User: The target is a PqqD family protein from Streptosporangiales.
Target sequence: MDLQHFPIREKEVRAYRVDGKTILFRYLDRYQTNEVGGFIVARCDARHTVDDIVLSLMERYEIDRERALGAVTGFLRDMRAKGFLRLTDKNEA
Starting nanobody, numbered sequentially: DVQLQASGGGSVQAGGSLRLSCVASQNLSIFKIVGWYRQVPGSQRERVALIENENIEYAGSVEGRFTISRDNAKNSIYLQMNNLKPEDSAVYYCRAIHERHYWGQGTQVTVSS

The predicted pose of the binder on its target:
Amino acid sequence: MDLQHFPIREKEVRAYRVDGKTILFRYLDRYQTNEVGGFIVARCDARHTVDDIVLSLMERYEIDRERALGAVTGFLRDMRAKGFLRLTDKNEA
Amino acid sequence: DVQLQASGGGSVQAGGSLRLSCVASQNLSIFKIVGWYRQVPGSQRERVALIENENIEYAGSVEGRFTISRDNAKNSIYLQMNNLKPEDSAVYYCRAIHERHYWGQGTQVTVSS
């Protein structure tokens, strides 16, 4: 996974915050994330690189880089495989 | 390896001002995240102010009174603290994040009523 790429939520995916949890909808498919997953999804906006999200997680949860990198990349791979997001090589700000 | 040196603490009466400085031993510009945190003995450390890339966040208790800034040419992070209150008394720590967390040694701020 290229750390300088920009995760972006697929255009058909809606994200809703309900009772402190984030729920993703893709057509009729639904997926509920934990708090960390919601934190990551909120930054899948084509304006944060994967590495930017890793650094944000390190600060927010006061964890080392190795742990943050594993959590972010693992989550992004899973969500990409489920069709909820993609990575782009361009900042779309 | 990067070392952070915090300074500018001291004693001041309520309503007063202090400016904290934190000097990095190496090029500060590589750090996308810098911040100030504070701790009172026996309590958990709390975030006071954060610069994340170009975004700035403050704890609600200090918003409008404190200003974080950075000067990459001087390898320095600053915290301007205005209208100080006794509850602002704490040890203040600067932090920078790149590959690792880097912490300053702390500087004491004491606000008397």
């Amino acid at each position: 996974m290229d750390l300088q790429h920009f995760p972006i939520r697929e255009k058909e995916v809606r994200a809703y915050r309900v009772d402190g949890k984030t729920i993703l909808f893709r057509y009729l498919d639904r997926y509920q994330t934990n708090e960390v997953g919601g934190f990551i999804v909120a930054r899948c906006d084509a304006r944060h690189t994967v590495d930017d999200i890793v650094l944000s997680l390190m600060e927010r949860y006061e964890i080392d880089r190795e742990r943050a990198l594993g959590a972010v990349t693992g989550f992004l791979r899973d969500m990409r495989a489920k069709g909820f997001l993609r990575l782009t090589d361009k900042n779309e700000a | 390896d990067v070392q952070l040196q915090a300074s500018g603490g001291g004693s001041v009466q309520a309503g007063g001002s202090l400016r904290l400085s934190c000097v990095a031993s190496q090029n500060l510009s590589i750090f996308k995240i810098v911040g100030w945190y504070r701790q009172v003995p026996g309590s958990q450390r709390e975030r006071v102010a954060l610069i994340e890339n170009e975004n700035i966040e403050y704890a609600g208790s200090v918003e409008g009174r404190f200003t974080i800034s950075r000067d990459n040419a001087k390898n320095s992070i600053y915290l301007q603290m205005n209208n100080l209150k006794p509850e602002d008394s704490a040890v203040y720590y600067c932090r920078a994040i790149h590959e690792r967390h880097y912490w300053g040694q702390g500087t004491q701020v004491t606000v008397s009523s």

Expert: All structures and binding changes here are computed predictions, not experimental observations.

User: How does the nanobody's I33→T with N53→Q look for binding?

Expert: Poor; predicted binding deteriorates. In CDR1, I33 rests against target L55 and E59, which the smaller, polar threonine only grazes. Q53 in CDR2 gains a hydrogen bond to target D52, but binder K32 loses its salt bridge there. Either edit could be responsible.

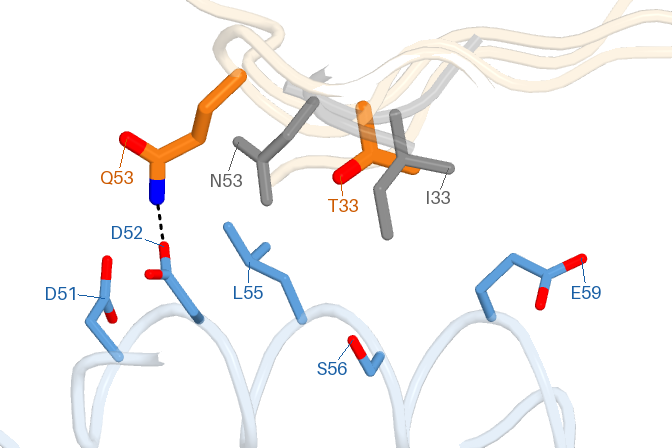
I33→T and N53→Q near target D52, L55 and E59, with old side chains gray, new ones orange and target residues blue. Each close-up shows one of several predicted models, with close polar atoms joined by dashes; the discussion ignores those that don't recur across predictions.

User: Is the L50→Y, I97→Y variant going to bind the target worse?

Expert: Yes, far worse in the prediction. L50 in CDR2 lies against target E59, and I97 in CDR3 against M58 and E59. The variant has no reliable placement, so crowding by the rings is only a guess.

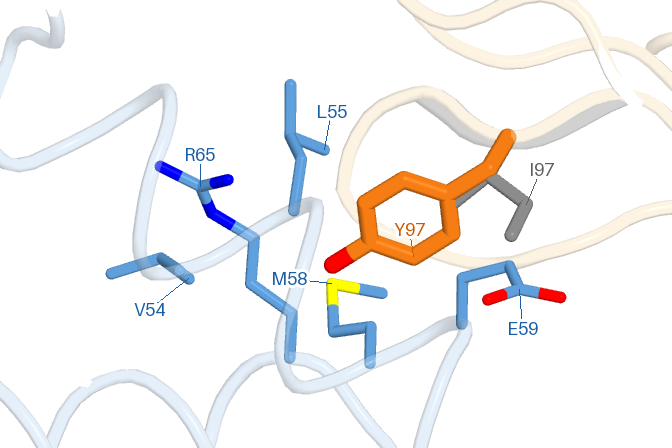
I97→Y laid onto the incumbent's pose, beside target L55, M58 and E59.

User: Predict the outcome of E52→Q on complex formation.

Expert: Complex formation is predicted to be favoured. This CDR2 residue keeps its hydrogen bond to target S56 and adds one to the backbone of target D52, plausibly because an amide can donate where a carboxylate cannot. The variant becomes the incumbent.

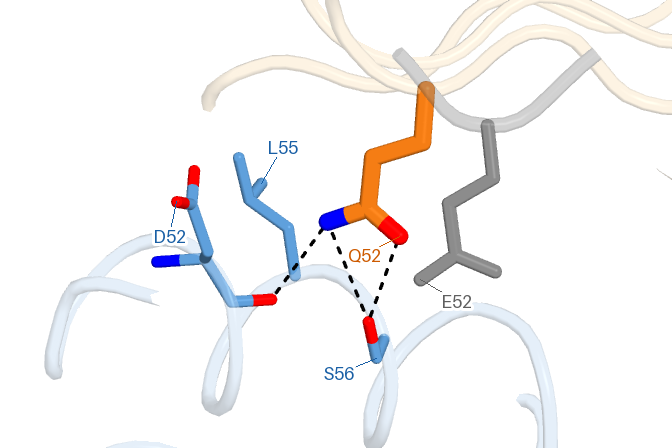
E52→Q beside target D52, L55 and S56.

User: So if I introduce Q52→S and I97→S, does binding go down?

Expert: Yes, predicted binding drops sharply. Q52's hydrogen bonds and I97's packing on target M58 and E59 disappear, and the nanobody shifts. Serine seems too short to hold these contacts, though the round cannot separate the edits.

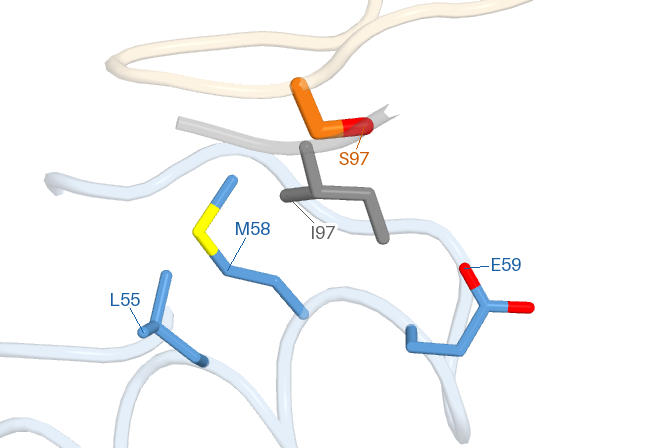
I97→S beside target L55, M58 and E59.

User: Claim: the K32→N, I97→N variant is a better binder than the incumbent. Agree or disagree?

Expert: Disagree; it is predicted to bind far worse. In the incumbent, K32 pairs with target D51 and leans on L55. The edits remove its charge and I97's hydrophobic surface together, and the model finds no convincing arrangement for the complex.

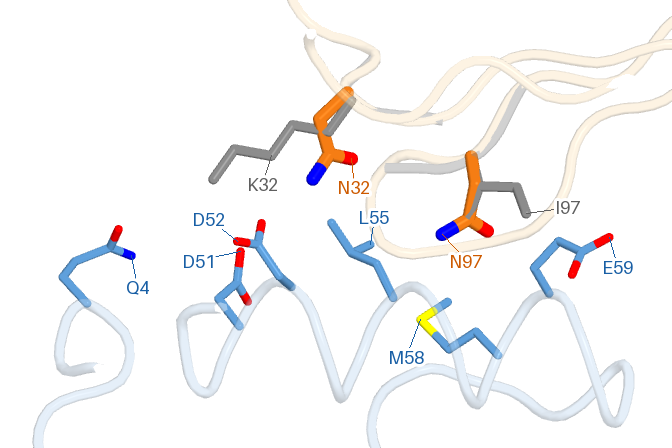
K32→N and I97→N laid onto the incumbent's pose, near target D51, D52, L55, M58 and E59.

User: How does N53→F look for binding?

Expert: Promising: predicted binding improves. N53 hydrogen-bonds to target D52, whereas the phenyl ring packs against both H48 and D52. That broader contact apparently outweighs the losses, which include Q52's backbone hydrogen bond and binder E99's salt bridge to target R65. F53 joins the incumbent.

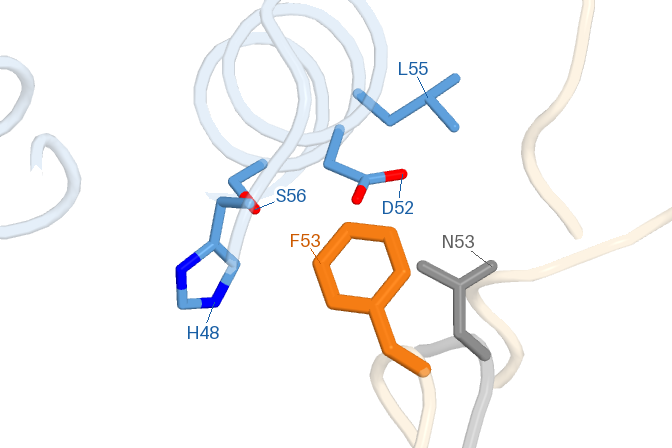
N53→F beside target H48 and D52.

User: Is the Q52→E, H98→R variant going to bind worse?

Expert: No, the model has it binding better. The restored glutamate hydrogen-bonds to target S56 just as glutamine does, and CDR3 position 98 only brushes target L55, M58 and R65 with either side chain. The contacts don't explain the gain or show which edit supplies it. Both carry forward.

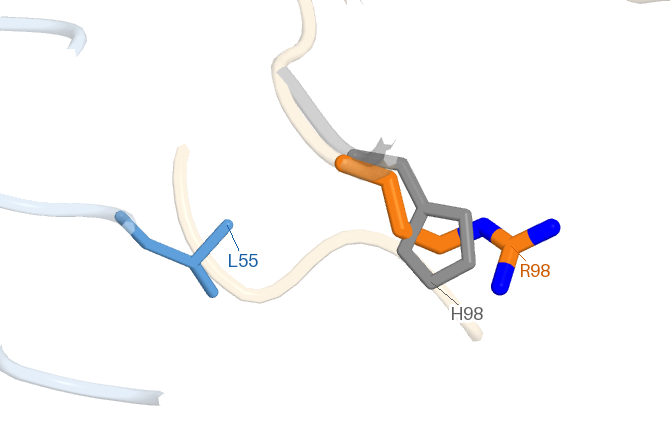
H98→R near target L55.

User: Predict the outcome of F53→W on complex formation.

Expert: Complex formation is predicted to be disfavoured. Tryptophan keeps the packing on target H48 but loses that on D52, and binder R47 ends up near the like-charged target R60. The larger ring probably fits this spot less well.

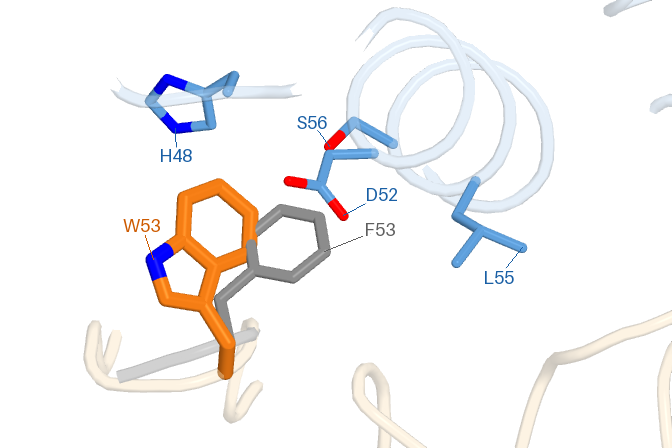
F53→W beside target H48 and D52.

User: If I introduce E52→G and E99→Q, does binding go down?

Expert: Yes, computed binding falls steeply. Glycine gives up the hydrogen bond to target S56, and binder K32 comes off target L55. Position 99 in CDR3 scarcely meets target M58 and R65 before or after. That makes glycine the likelier cause, but it isn't tested alone.

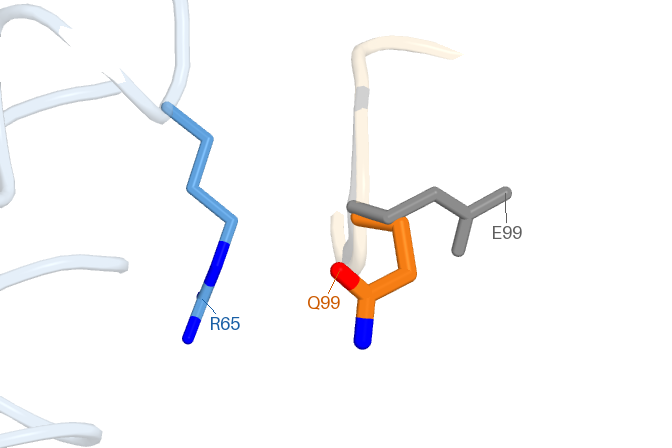
E99→Q near target R65.

User: Claim: the R95→N variant binds better than the incumbent. Agree or disagree?

Expert: Disagree; predicted binding is much weaker. R95 in CDR3 lies along target E59 and forms salt bridges with E59 and E62. Asparagine makes no lasting contact, presumably lacking the reach and charge these glutamates call for.

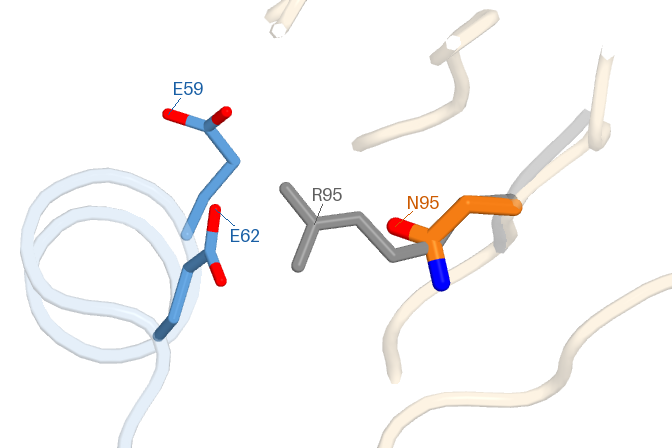
R95→N beside target E59 and E62.

User: How does L50→Y look on its own?

Expert: Very poor; predicted binding deteriorates greatly. Tyrosine packs on target E59 as leucine does, and binder R47 even gains a hydrogen bond to that residue's backbone. The contacts don't account for the loss, but this edit is evidently harmful without I97→Y.

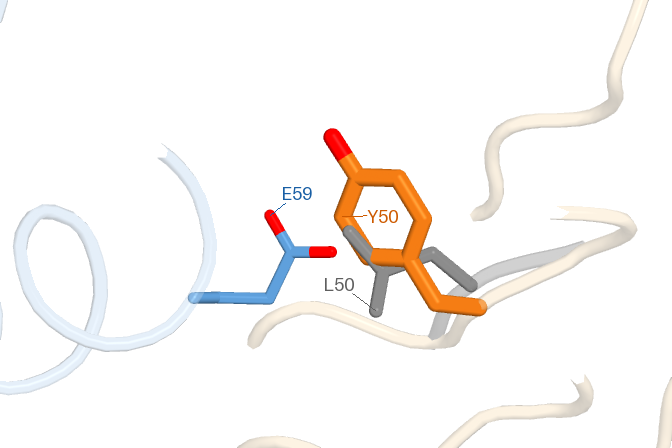
L50→Y beside target E59.

User: Is the I33→F variant going to bind worse?

Expert: Yes, it is expected to bind far worse. The ring sits on target L55 and S56 instead of L55 and E59. Binder K32 also loses its packing on target L55, and binder F53 on target H48, suggesting that the extra bulk disturbs its neighbours.

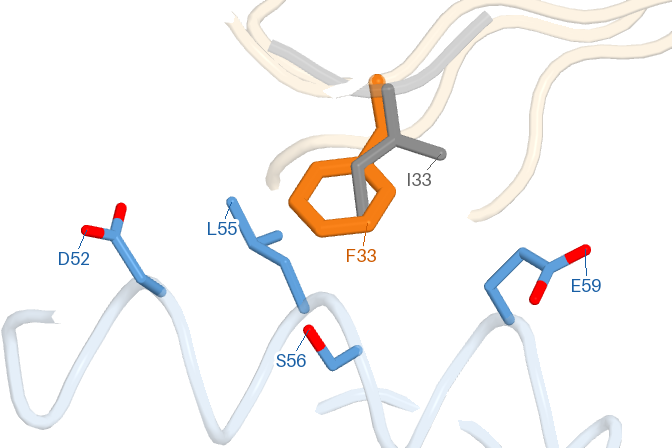
I33→F among target D52, L55, S56 and E59.

User: Predict the outcome of I33→L on complex formation.

Expert: It is predicted to leave complex formation essentially unaffected. Leucine, similar in size and just as aliphatic, preserves the packing on target L55 and E59. Binder K32 slips off L55 here too, with little apparent cost. The incumbent keeps I33.

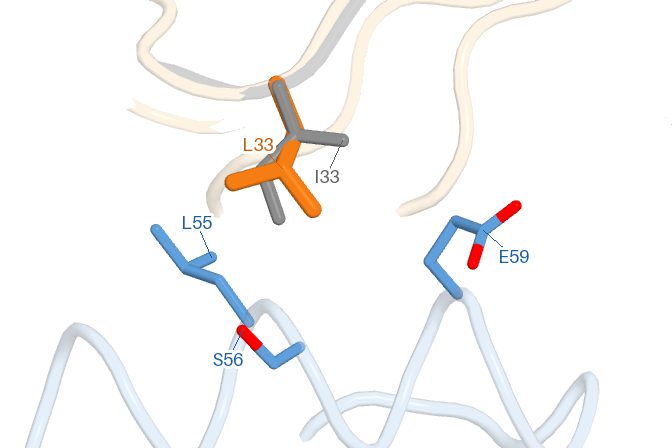
I33→L beside target L55, S56 and E59.

User: So if I introduce I97→R and H101→M, does binding go down?

Expert: Yes, modelled binding drops a long way. R97 trades packing on target M58 and E59 for a salt bridge with E59. In CDR3, H101 rests on target M58 and hydrogen-bonds to the I63 backbone, and methionine does neither. The nanobody shifts, breaking the salt bridges from binder R47 to target E59 and binder R95 to target E62. Either edit could drive this.

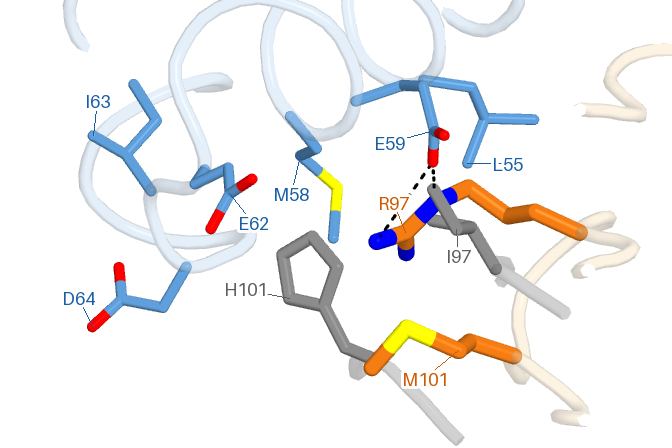
I97→R and H101→M near target M58, E59, E62 and I63.

User: Claim: the R98→K variant binds better than the incumbent. Agree or disagree?

Expert: Disagree; predicted binding is about equal. Both side chains are positive and only skim target L55, M58 and R65, so little changes at the interface. R98 stays.

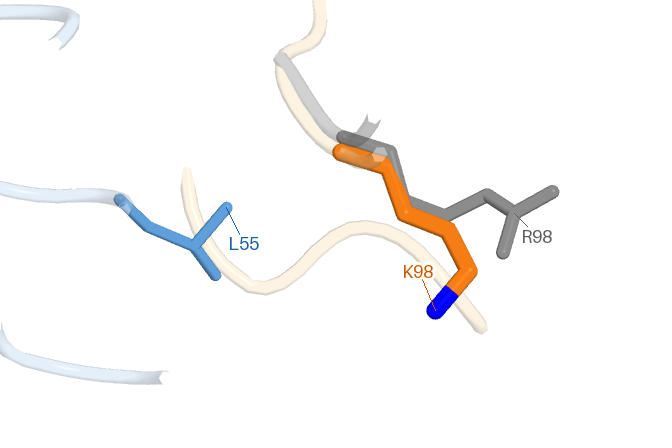
R98→K near target L55.

User: How does R95→G look for binding?

Expert: Poor; predicted binding deteriorates. As with asparagine, the packing on target E59 and the salt bridges to E59 and E62 vanish. Binder R47 now packs on target E59, which may be why the loss is smaller this time.

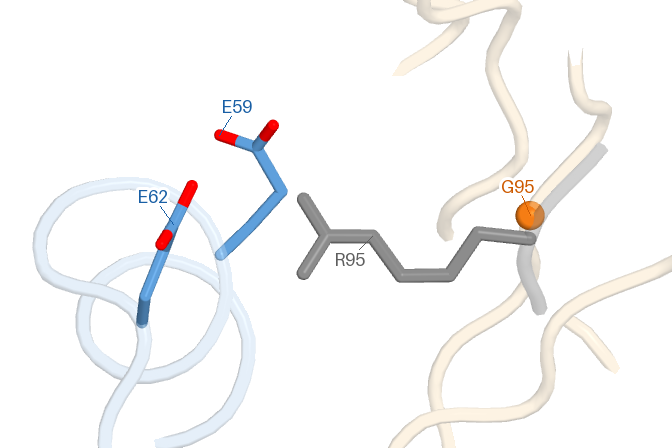
R95→G beside target E59 and E62.

User: Which design comes out best, and what does this target want from a binder?

Expert: The best carries N53→F and H98→R, with position 52 back at glutamate. It is predicted to bind far better than the start, with a confidently modelled interface.

Final sequence: DVQLQASGGGSVQAGGSLRLSCVASQNLSIFKIVGWYRQVPGSQRERVALIEFENIEYAGSVEGRFTISRDNAKNSIYLQMNNLKPEDSAVYYCRAIRERHYWGQGTQVTVSS

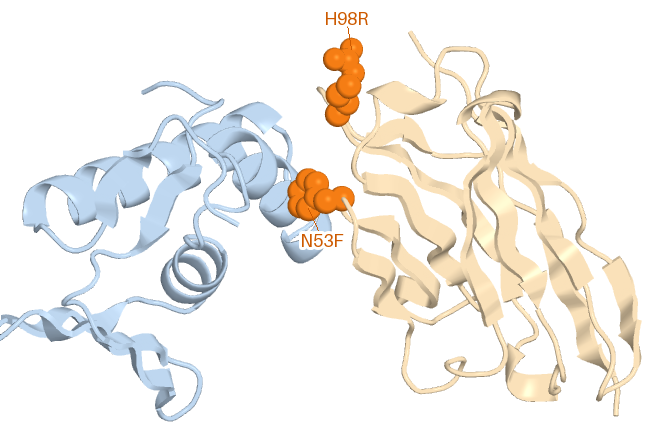
The final complex, with the target pale blue, the nanobody pale orange and side chains that differ from the start as orange spheres.

The predictions favour a binder built around the target's helical stretch from D52 to E59 and the loops beside it. Target E59 is the hub. Binder R95 pairs with it and E62, and a long, positive side chain appears necessary there. Framework R47 and Y37 add a salt bridge and a hydrogen bond to E59, though neither is edited.

Around that hub, the model prefers medium aliphatic residues on the binder: isoleucine or leucine at 33, leucine at 50 and probably isoleucine at 97, which is only ever changed alongside another position. Phenylalanine at 53 suits target H48 and D52. Paired edits tentatively support keeping K32 for the target's aspartates, glutamate or glutamine at 52 for target S56, and H101 for target M58 and I63. Position 98 accepts arginine or lysine.

The predictions argue against phenylalanine at 33, tyrosine at 50, tryptophan at 53, and short, uncharged replacements for R95.